A tryptophan is the bulkiest feature of this site on a HEPN domain-containing protein from Chloroflexota. It shares a helical surface with a phenylalanine, several smaller residues and a group of charged side chains. The binder was a 125-residue nanobody, and each trial added mutations to the best design so far, the current lead. Nothing was made or measured: the structures and binding effects are all computed.

Target sequence: MARALTPETRIKKARALIEDARKIEKPQSVGWAFFSYTANVKDNLRKAFELVKLINHSPATPEDVKADARAVIEEISQAEKEILGK

Starting nanobody, numbered sequentially rather than by an antibody scheme: QVQLVESGGGSVQAGGSLRLSCAASGRTDSIKLIAWFRQAPGKERENVAVIALSTDVIYYAESVKGRFTISRDNAKNTVYLQMNSLKPEDTAVYYCAASSKKNLKELTLERFDYWGQGTQVTVSS

In silico complex, binder last:
Amino acid sequence: MARALTPETRIKKARALIEDARKIEKPQSVGWAFFSYTANVKDNLRKAFELVKLINHSPATPEDVKADARAVIEEISQAEKEILGK
Amino acid sequence: QVQLVESGGGSVQAGGSLRLSCAASGRTDSIKLIAWFRQAPGKERENVAVIALSTDVIYYAESVKGRFTISRDNAKNTVYLQMNSLKPEDTAVYYCAASSKKNLKELTLERFDYWGQGTQVTVSS
Repeated sequence: MARALTPETRIKKARALIEDARKIEKPQSVGWAFFSYTANVKDNLRKAFELVKLINHSPATPEDVKADARAVIEEISQAEKEILGK
Repeated sequence: QVQLVESGGGSVQAGGSLRLSCAASGRTDSIKLIAWFRQAPGKERENVAVIALSTDVIYYAESVKGRFTISRDNAKNTVYLQMNSLKPEDTAVYYCAASSKKNLKELTLERFDYWGQGTQVTVSS
């Protein structure tokens, strides 16, 4: 029997991935180091989004959990702007 | 196992264009990067472009920036290299390469686990 993550666990994991993205050290140089940095940041934020993207649309999920998922999606967008200057 | 097959090479005059294709097959779900490399006679193999498959973040070698474009088609497991404004210095065998490694610290040949057999590009003046 497959084990599924709860919405609350998905939200917690997504926030951890956002924090991990913020902790990636920005390189001093452009070129490959900056490519690697950008790819790693975006991959963390992509994974965070994948964890929470459907929670707000689940009929069985409590409203306070849905609100928290919407907040996480906003946090992802804000993190991208702050880290990568968008 | 992953197999990579390049196609689209050929001969063109300087200023011309070519489009290379790299078709990936086998167990491709673990691949993180696809790259193009090239090797001119008597020279070391060098990177041309890299694409990160999860995010489409792209790297170009300075010598091709603005002239070459890497792209992909997920439905066909294919990566392309559009080469415009070709110069005689672009003459080389072009190789497609793939990496499953998560850590992106250095761009080295050893990072790439899978290689195609190459396709010849010849640019005449």

At the start, the nanobody's Val50, Tyr59 and Leu107 lay against target Trp32, while its Val50, Ala52, Val57 and Tyr59 met target Phe35. In CDR2, Ser54 and Thr55 faced the target's charged Lys42, Asp43 and Arg46. In CDR3, the backbone of Leu104 made hydrogen bonds to target Trp32 and Ser36.

The first trial put valine in place of Tyr59, isoleucine in place of Lys105 and tryptophan in place of Leu107. It came out far behind in the prediction, with no reliable binding geometry. Tyr59 had covered target Gly31, Trp32 and Phe35, a span valine probably could not match, although any of the mutations might have been responsible.

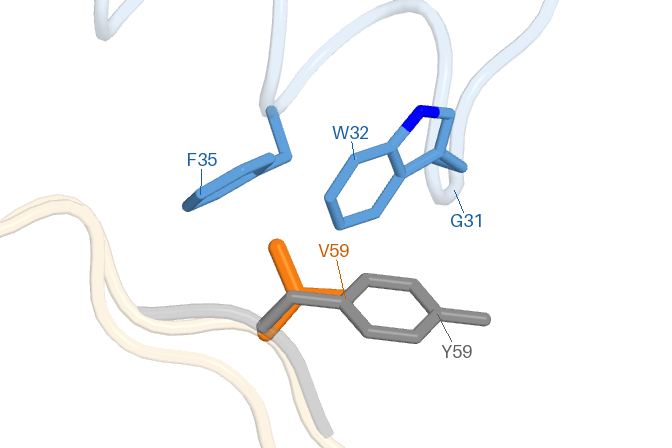
Valine in place of Tyr59, laid onto the earlier pose near target Gly31, Trp32 and Phe35, with the old side chain gray, the new one orange and target residues blue. Dashes in these pictures mark polar contacts in a single prediction; only those that persist from model to model count as bonds in the text.

Trial 2 combined tryptophan in place of Ala52, tyrosine in place of Thr55 and serine in place of Lys102, for a predicted loss. Trp52 reached beyond target Phe35 to Trp32, Ser36 and Ala39, and both Tyr55 and Ser102 hydrogen-bonded to target Asp43. However, the binder's Ser54 lost its own bond to that aspartate, and Tyr59 left target Gly31. The large rings may have gained contact by displacing their neighbors.

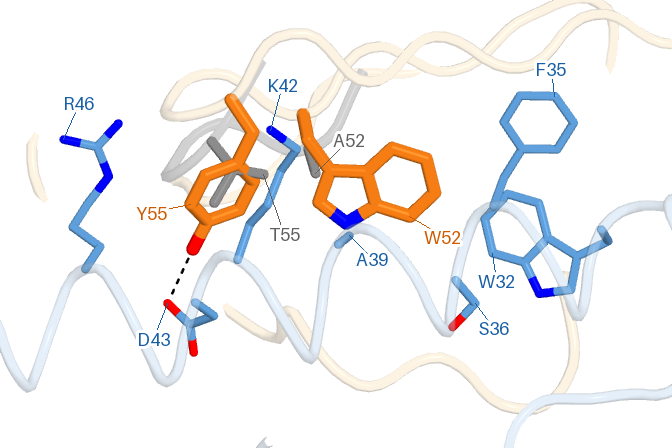
Tyrosine in place of Thr55 and tryptophan in place of Ala52, with target Trp32, Phe35, Asp43 and their neighbors.

With methionine in place of both Leu33 and Val50, phenylalanine in place of Val57 and asparagine in place of Leu104, trial 3 scored far below the current lead. The complex could not be modelled with confidence. Both valines had rested on target Phe35, so larger replacements may have crowded it.

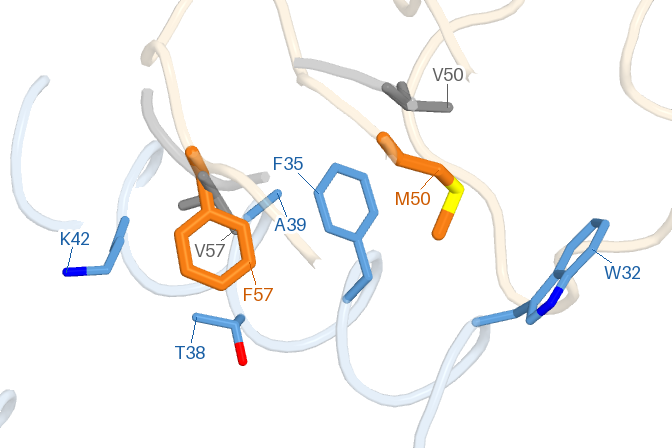
Phenylalanine in place of Val57 and methionine in place of Val50, near target Trp32, Phe35, Thr38, Ala39 and Lys42.

Trial 4, proline in place of both Lys105 and Leu107, was computed to be unfavorable. Pro107 preserved leucine's contact with target Trp32, and the backbone of Pro105 formed a hydrogen bond to that residue, which lysine had only grazed. Proline restricts a loop's shape, but the contacts themselves did not explain the loss.

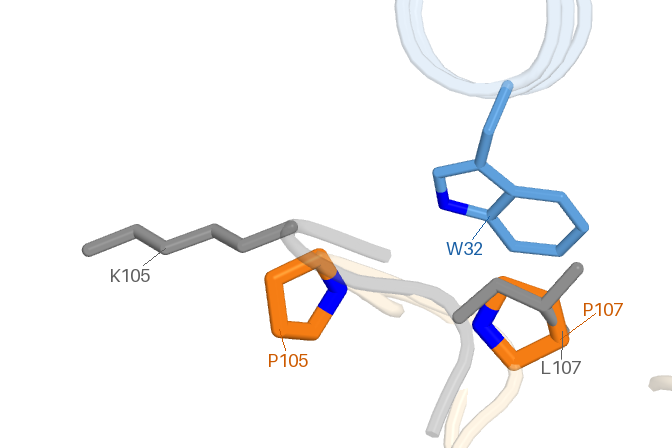
Proline in place of Leu107 and of Lys105, beside target Trp32.

Trial 5 introduced alanine in place of Leu33, phenylalanine in place of Tyr59, isoleucine in place of Leu104 and methionine in place of Leu107. The result was a large predicted loss and an uncertain placement on the target. Most of these substitutions were conservative, but all lay around target Trp32, where small changes may have added up.

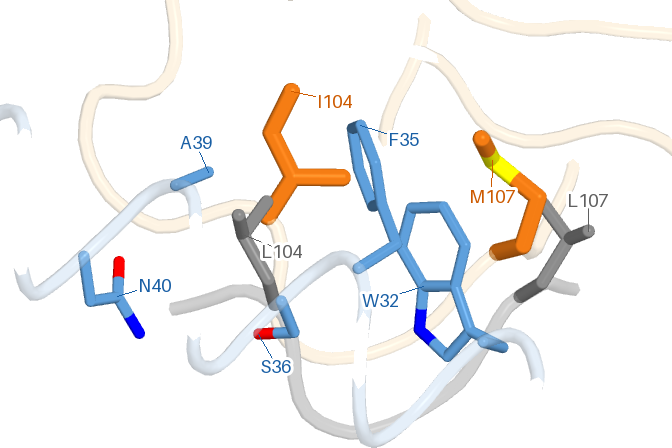
Isoleucine in place of Leu104 and methionine in place of Leu107, with target Trp32, Phe35, Ser36, Ala39 and Asn40.

In trial 6, arginine in place of Leu33, glutamine in place of Lys105 and phenylalanine in place of both Leu104 and Leu107 gave what was expected to be a much weaker binder. No dependable complex emerged. The leucines at 104 and 107 had met target Ser36 and Trp32 respectively, and rigid rings may have fitted poorly there.

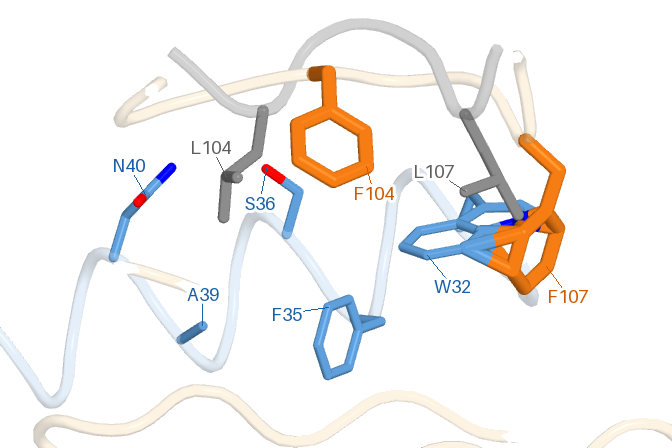
Phenylalanine in place of Leu104 and of Leu107, with target Trp32, Phe35, Ser36, Ala39 and Asn40.

Methionine in place of Ile58, with leucine in place of both Tyr59 and Lys105, left trial 7 far behind in the prediction and without a trustworthy pose. Ile58 and Lys105 had only brushed the target, so suspicion fell on removing Tyr59 from target Gly31, Trp32 and Phe35.

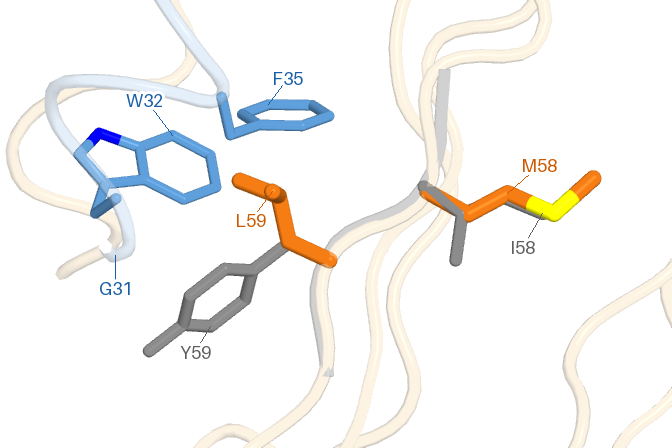
Leucine in place of Tyr59 and methionine in place of Ile58, laid onto the earlier pose near target Gly31, Trp32 and Phe35.

Trial 8 used valine in place of Leu53, threonine in place of Ile58 and leucine in place of Lys102. It came out ahead in the prediction and became the current lead. Lys102 had made no lasting contact, whereas leucine settled against target Ala39, Asn40 and Asp43. Covering this partly polar patch was the likeliest source of the gain, since Val53 remained off the target and Thr58 merely skimmed target Phe35. Meanwhile, the binder's Leu104 exchanged its contacts with target Ser36 for packing on Trp32.

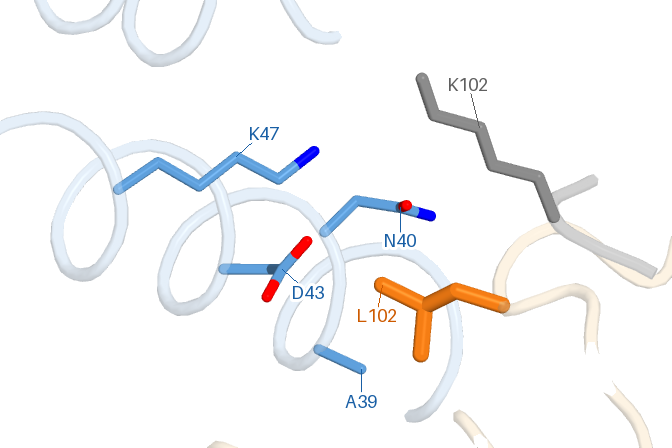
Leucine in place of Lys102, with target Ala39, Asn40, Asp43 and Lys47.

Asparagine in place of Ser54, tyrosine in place of Leu102 and isoleucine in place of Leu104 made up trial 9, which scored below the current lead. Asn54 still touched target Arg46 but lacked the hydrogen bonds serine had made to it and to Asp43. Tyr102 missed target Asn40, while Ile104 matched leucine's contacts with target Trp32. The changes at 54 and 102 were therefore the more plausible causes.

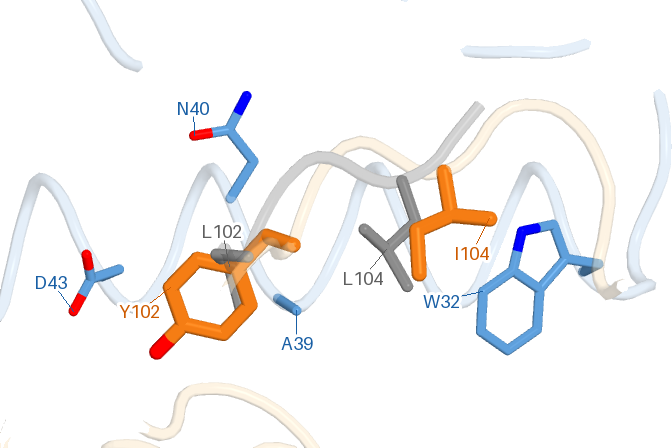
Tyrosine in place of Leu102 and isoleucine in place of Leu104, with target Trp32, Ala39, Asn40 and Asp43.

Trial 10 paired valine in place of Thr55 with proline in place of Leu107. This was a predicted gain, and both mutations were carried forward. Valine has threonine's shape with a methyl replacing the hydroxyl, and it extended the packing from target Lys42 and Asp43 to Ala39 and Arg46. Charged side chains have hydrocarbon stems, which may have suited it. Pro107 stayed on target Trp32, and the binder's Lys105 gained a backbone hydrogen bond there. The design advanced even though its Leu104 lost packing on that tryptophan and its Lys32 approached the like-charged target Arg46.

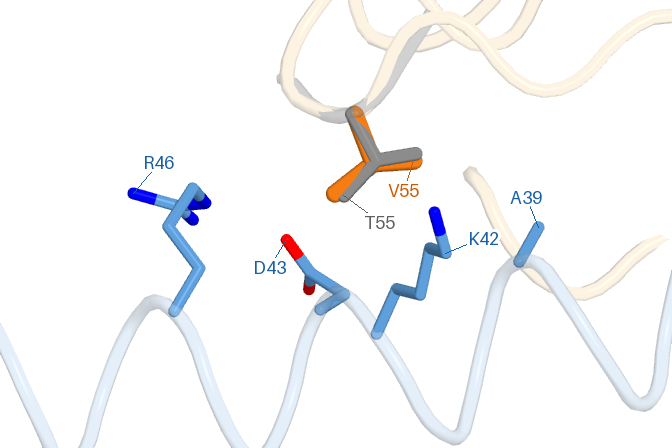
Valine in place of Thr55, with target Ala39, Lys42, Asp43 and Arg46.

For trial 11, asparagine in place of Leu33 and valine in place of both Ala52 and Pro107 were computed to be strongly unfavorable. Asn33 gave up leucine's packing on target Phe35, while Val107 remained on target Trp32. Val52 reached target Ala39, but the binder's Val55 and Leu102 both lost it, suggesting that extra bulk at 52 pushed them aside.

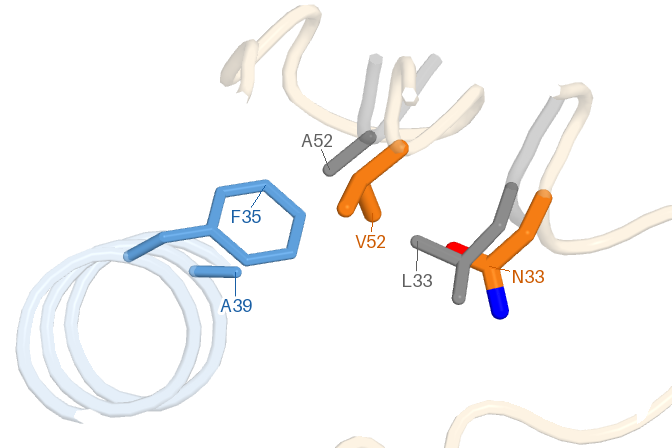
Valine in place of Ala52 and asparagine in place of Leu33, near target Phe35 and Ala39.

Trial 12 placed serine in place of Glu106, aspartate in place of Glu110 and glutamate in place of Arg111. It came out about level in the prediction, and the current lead stood. Position 106 only grazed target Trp32, and the others had no regular contact before or after, which probably explains why even a charge reversal was tolerated.

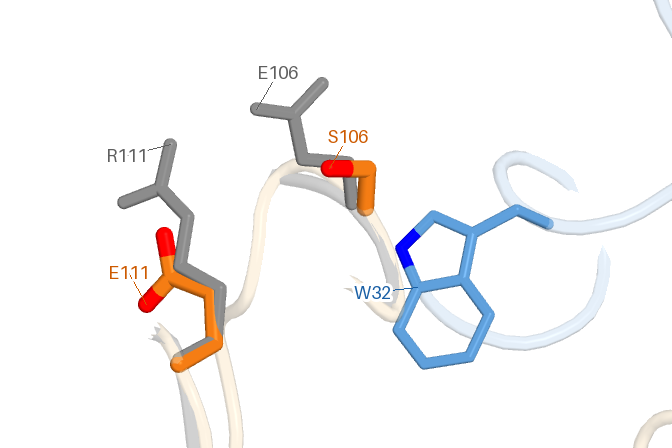
Serine in place of Glu106 and glutamate in place of Arg111, with target Trp32.

Trial 13 brought leucine in place of Ala52, alanine in place of Val57, lysine in place of Asn103 and arginine in place of Pro107. It scored far below the current lead, and its binding mode was unresolved. Val57 had spanned target Phe35, Thr38, Ala39 and Lys42, probably too much surface for alanine. Bulk beside target Phe35 or charge beside Trp32 could also have contributed.

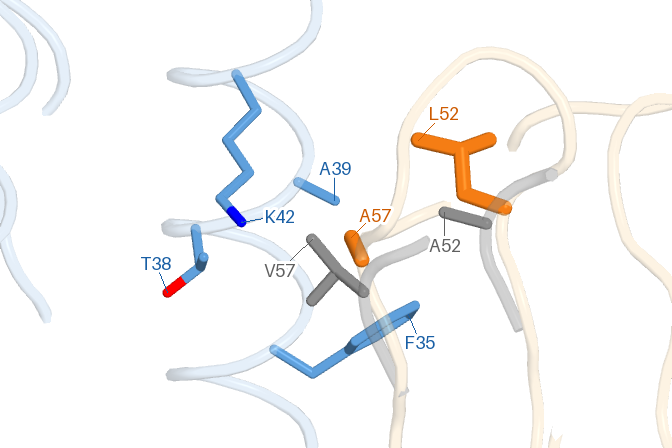
Alanine in place of Val57 and leucine in place of Ala52, with target Phe35, Thr38, Ala39 and Lys42.

With alanine in place of Ser54, glycine in place of Asp56, isoleucine in place of Leu104 and serine in place of Glu106, trial 14 was expected to be a stronger binder and became the current lead. Ala54 still lay against target Arg46 but could not hydrogen-bond to Asp43, so that bond appeared dispensable. Ile104 kept the backbone bond to target Trp32 and restored packing there, and the binder's Lys32 no longer sat close to target Arg46. Gly56 made no contact and Ser106 hardly any. Better packing and less repulsion may both have helped, but no mutation could be credited alone.

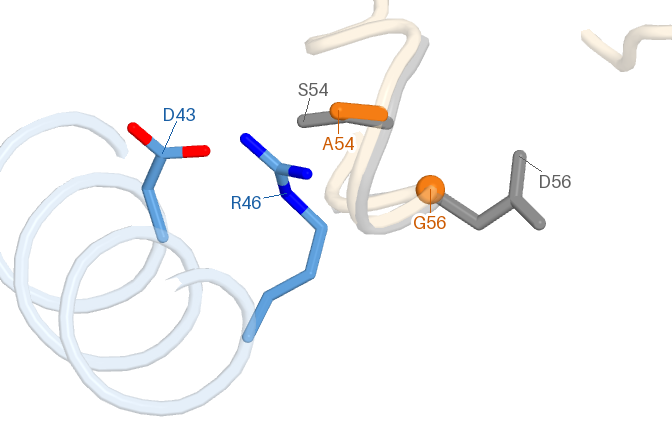
Alanine in place of Ser54 and glycine in place of Asp56, near target Asp43 and Arg46.

Trial 15 tested tyrosine in place of Leu102, methionine in place of Lys105 and histidine in place of Pro107, and gave a large predicted loss. Tyr102 kept leucine's contacts and hydrogen-bonded to target Asp43. The binder's Lys32 formed a salt bridge to the same aspartate, though it also neared the like-charged target Lys47. His107 still touched target Trp32, but positions 104 and 105 lost their backbone bonds to it, and Ile104 its packing. The new polar contacts apparently could not compensate.

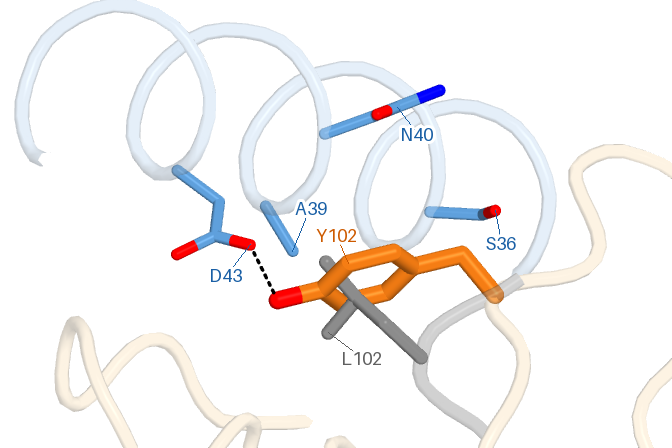
Tyrosine in place of Leu102, with target Ser36, Ala39, Asn40 and Asp43.

Tyrosine in place of Leu33, tryptophan in place of Thr58, phenylalanine in place of Ile104 and isoleucine in place of Lys105 put trial 16 far behind in the prediction. The rings reached no new target residues, and Ile105 lacked the backbone bond to target Trp32. The binder's Val57 and Leu102 both left target Ala39, and Leu102 also left Asp43, as though the added bulk had shifted the interface.

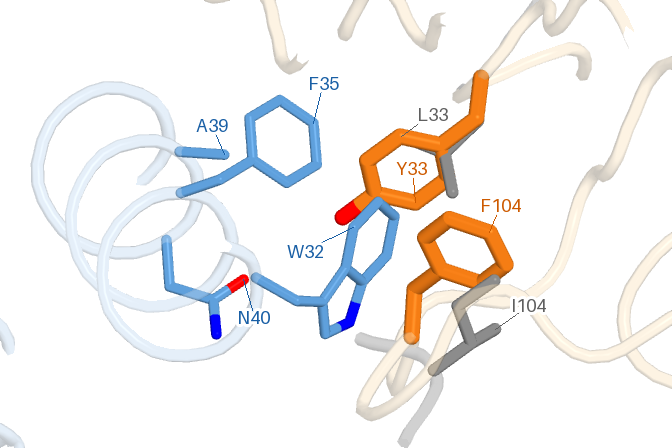
Phenylalanine in place of Ile104 and tyrosine in place of Leu33, with target Trp32, Phe35, Ala39 and Asn40.

Trial 17 combined tryptophan in place of Val50, methionine in place of Thr58, glutamine in place of Leu102 and tyrosine in place of Pro107. It was expected to be a much weaker binder, with no credible docked structure. Large rings replaced compact residues that had met target Trp32, and a polar amide replaced the leucine on target Ala39, Asn40 and Asp43. Either change could have been disruptive.

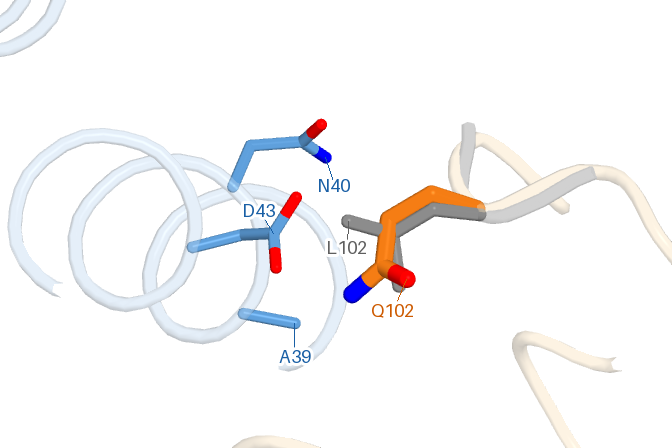
Glutamine in place of Leu102, laid onto the earlier pose near target Ala39, Asn40 and Asp43.

In trial 18, leucine in place of Ala52 and isoleucine in place of both Val57 and Leu102 scored far below the current lead. Ile57 retained valine's contacts, but Ile102 missed target Asn40. Leu52 extended to target Ala39, while the binder's Val55 lost Ala39 and Asp43 and its Ala54 lost target Arg46. Again, a larger residue at 52 seemed to dislodge its neighbors.

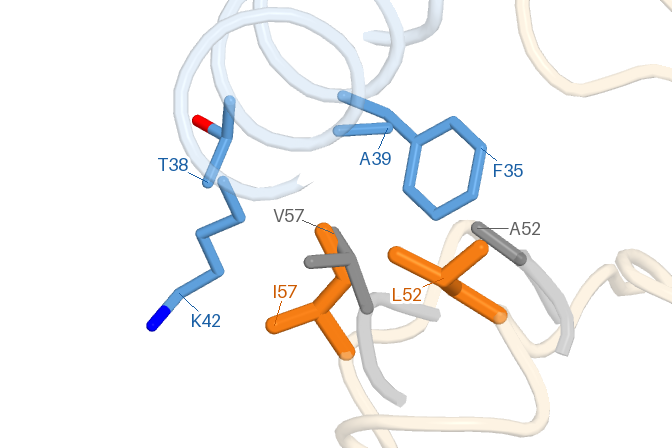
Isoleucine in place of Val57 and leucine in place of Ala52, with target Phe35, Thr38, Ala39 and Lys42.

The best design overall was that of trial 14, which also carried the mutations of trials 8 and 10. It came out far ahead of the starting nanobody in the prediction, with a confidently modelled interface.

Final sequence: QVQLVESGGGSVQAGGSLRLSCAASGRTDSIKLIAWFRQAPGKERENVAVIAVAVGVTYYAESVKGRFTISRDNAKNTVYLQMNSLKPEDTAVYYCAASSKLNIKSPTLERFDYWGQGTQVTVSS

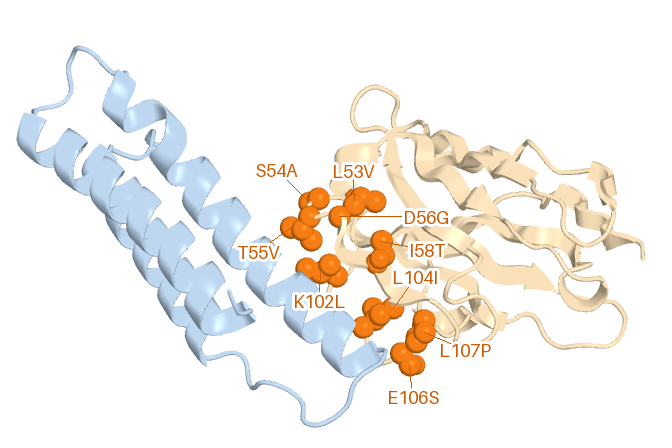
The final complex, with the target pale blue, the binder pale orange and side chains that differ from the start shown as orange spheres.

For this target, the predictions favored close nonpolar packing around Trp32 and Phe35. On the binder, that meant Leu33, compact Val50 and Val57, a small Ala52 and the broad ring of Tyr59. In CDR3 they favored Ile104 and Pro107 against target Trp32, backbone hydrogen bonds to it from Ile104 and Lys105, and Asn103 bonded to target Ser36. Even the more polar surface from target Ala39 to Arg46 was best covered by modest nonpolar residues, the binder's Ala54, Val55 and Leu102.

The predictions disfavored designs that enlarged binder position 50 or 52, replaced Tyr59 or Lys105, or added aromatic rings at the interface. Extra hydrogen bonds to target Asp43 did not rescue designs that lost contacts elsewhere. Because mutations always came in groups, these preferences were inferences: Ile104 and Pro107 each appeared in both losing and winning combinations.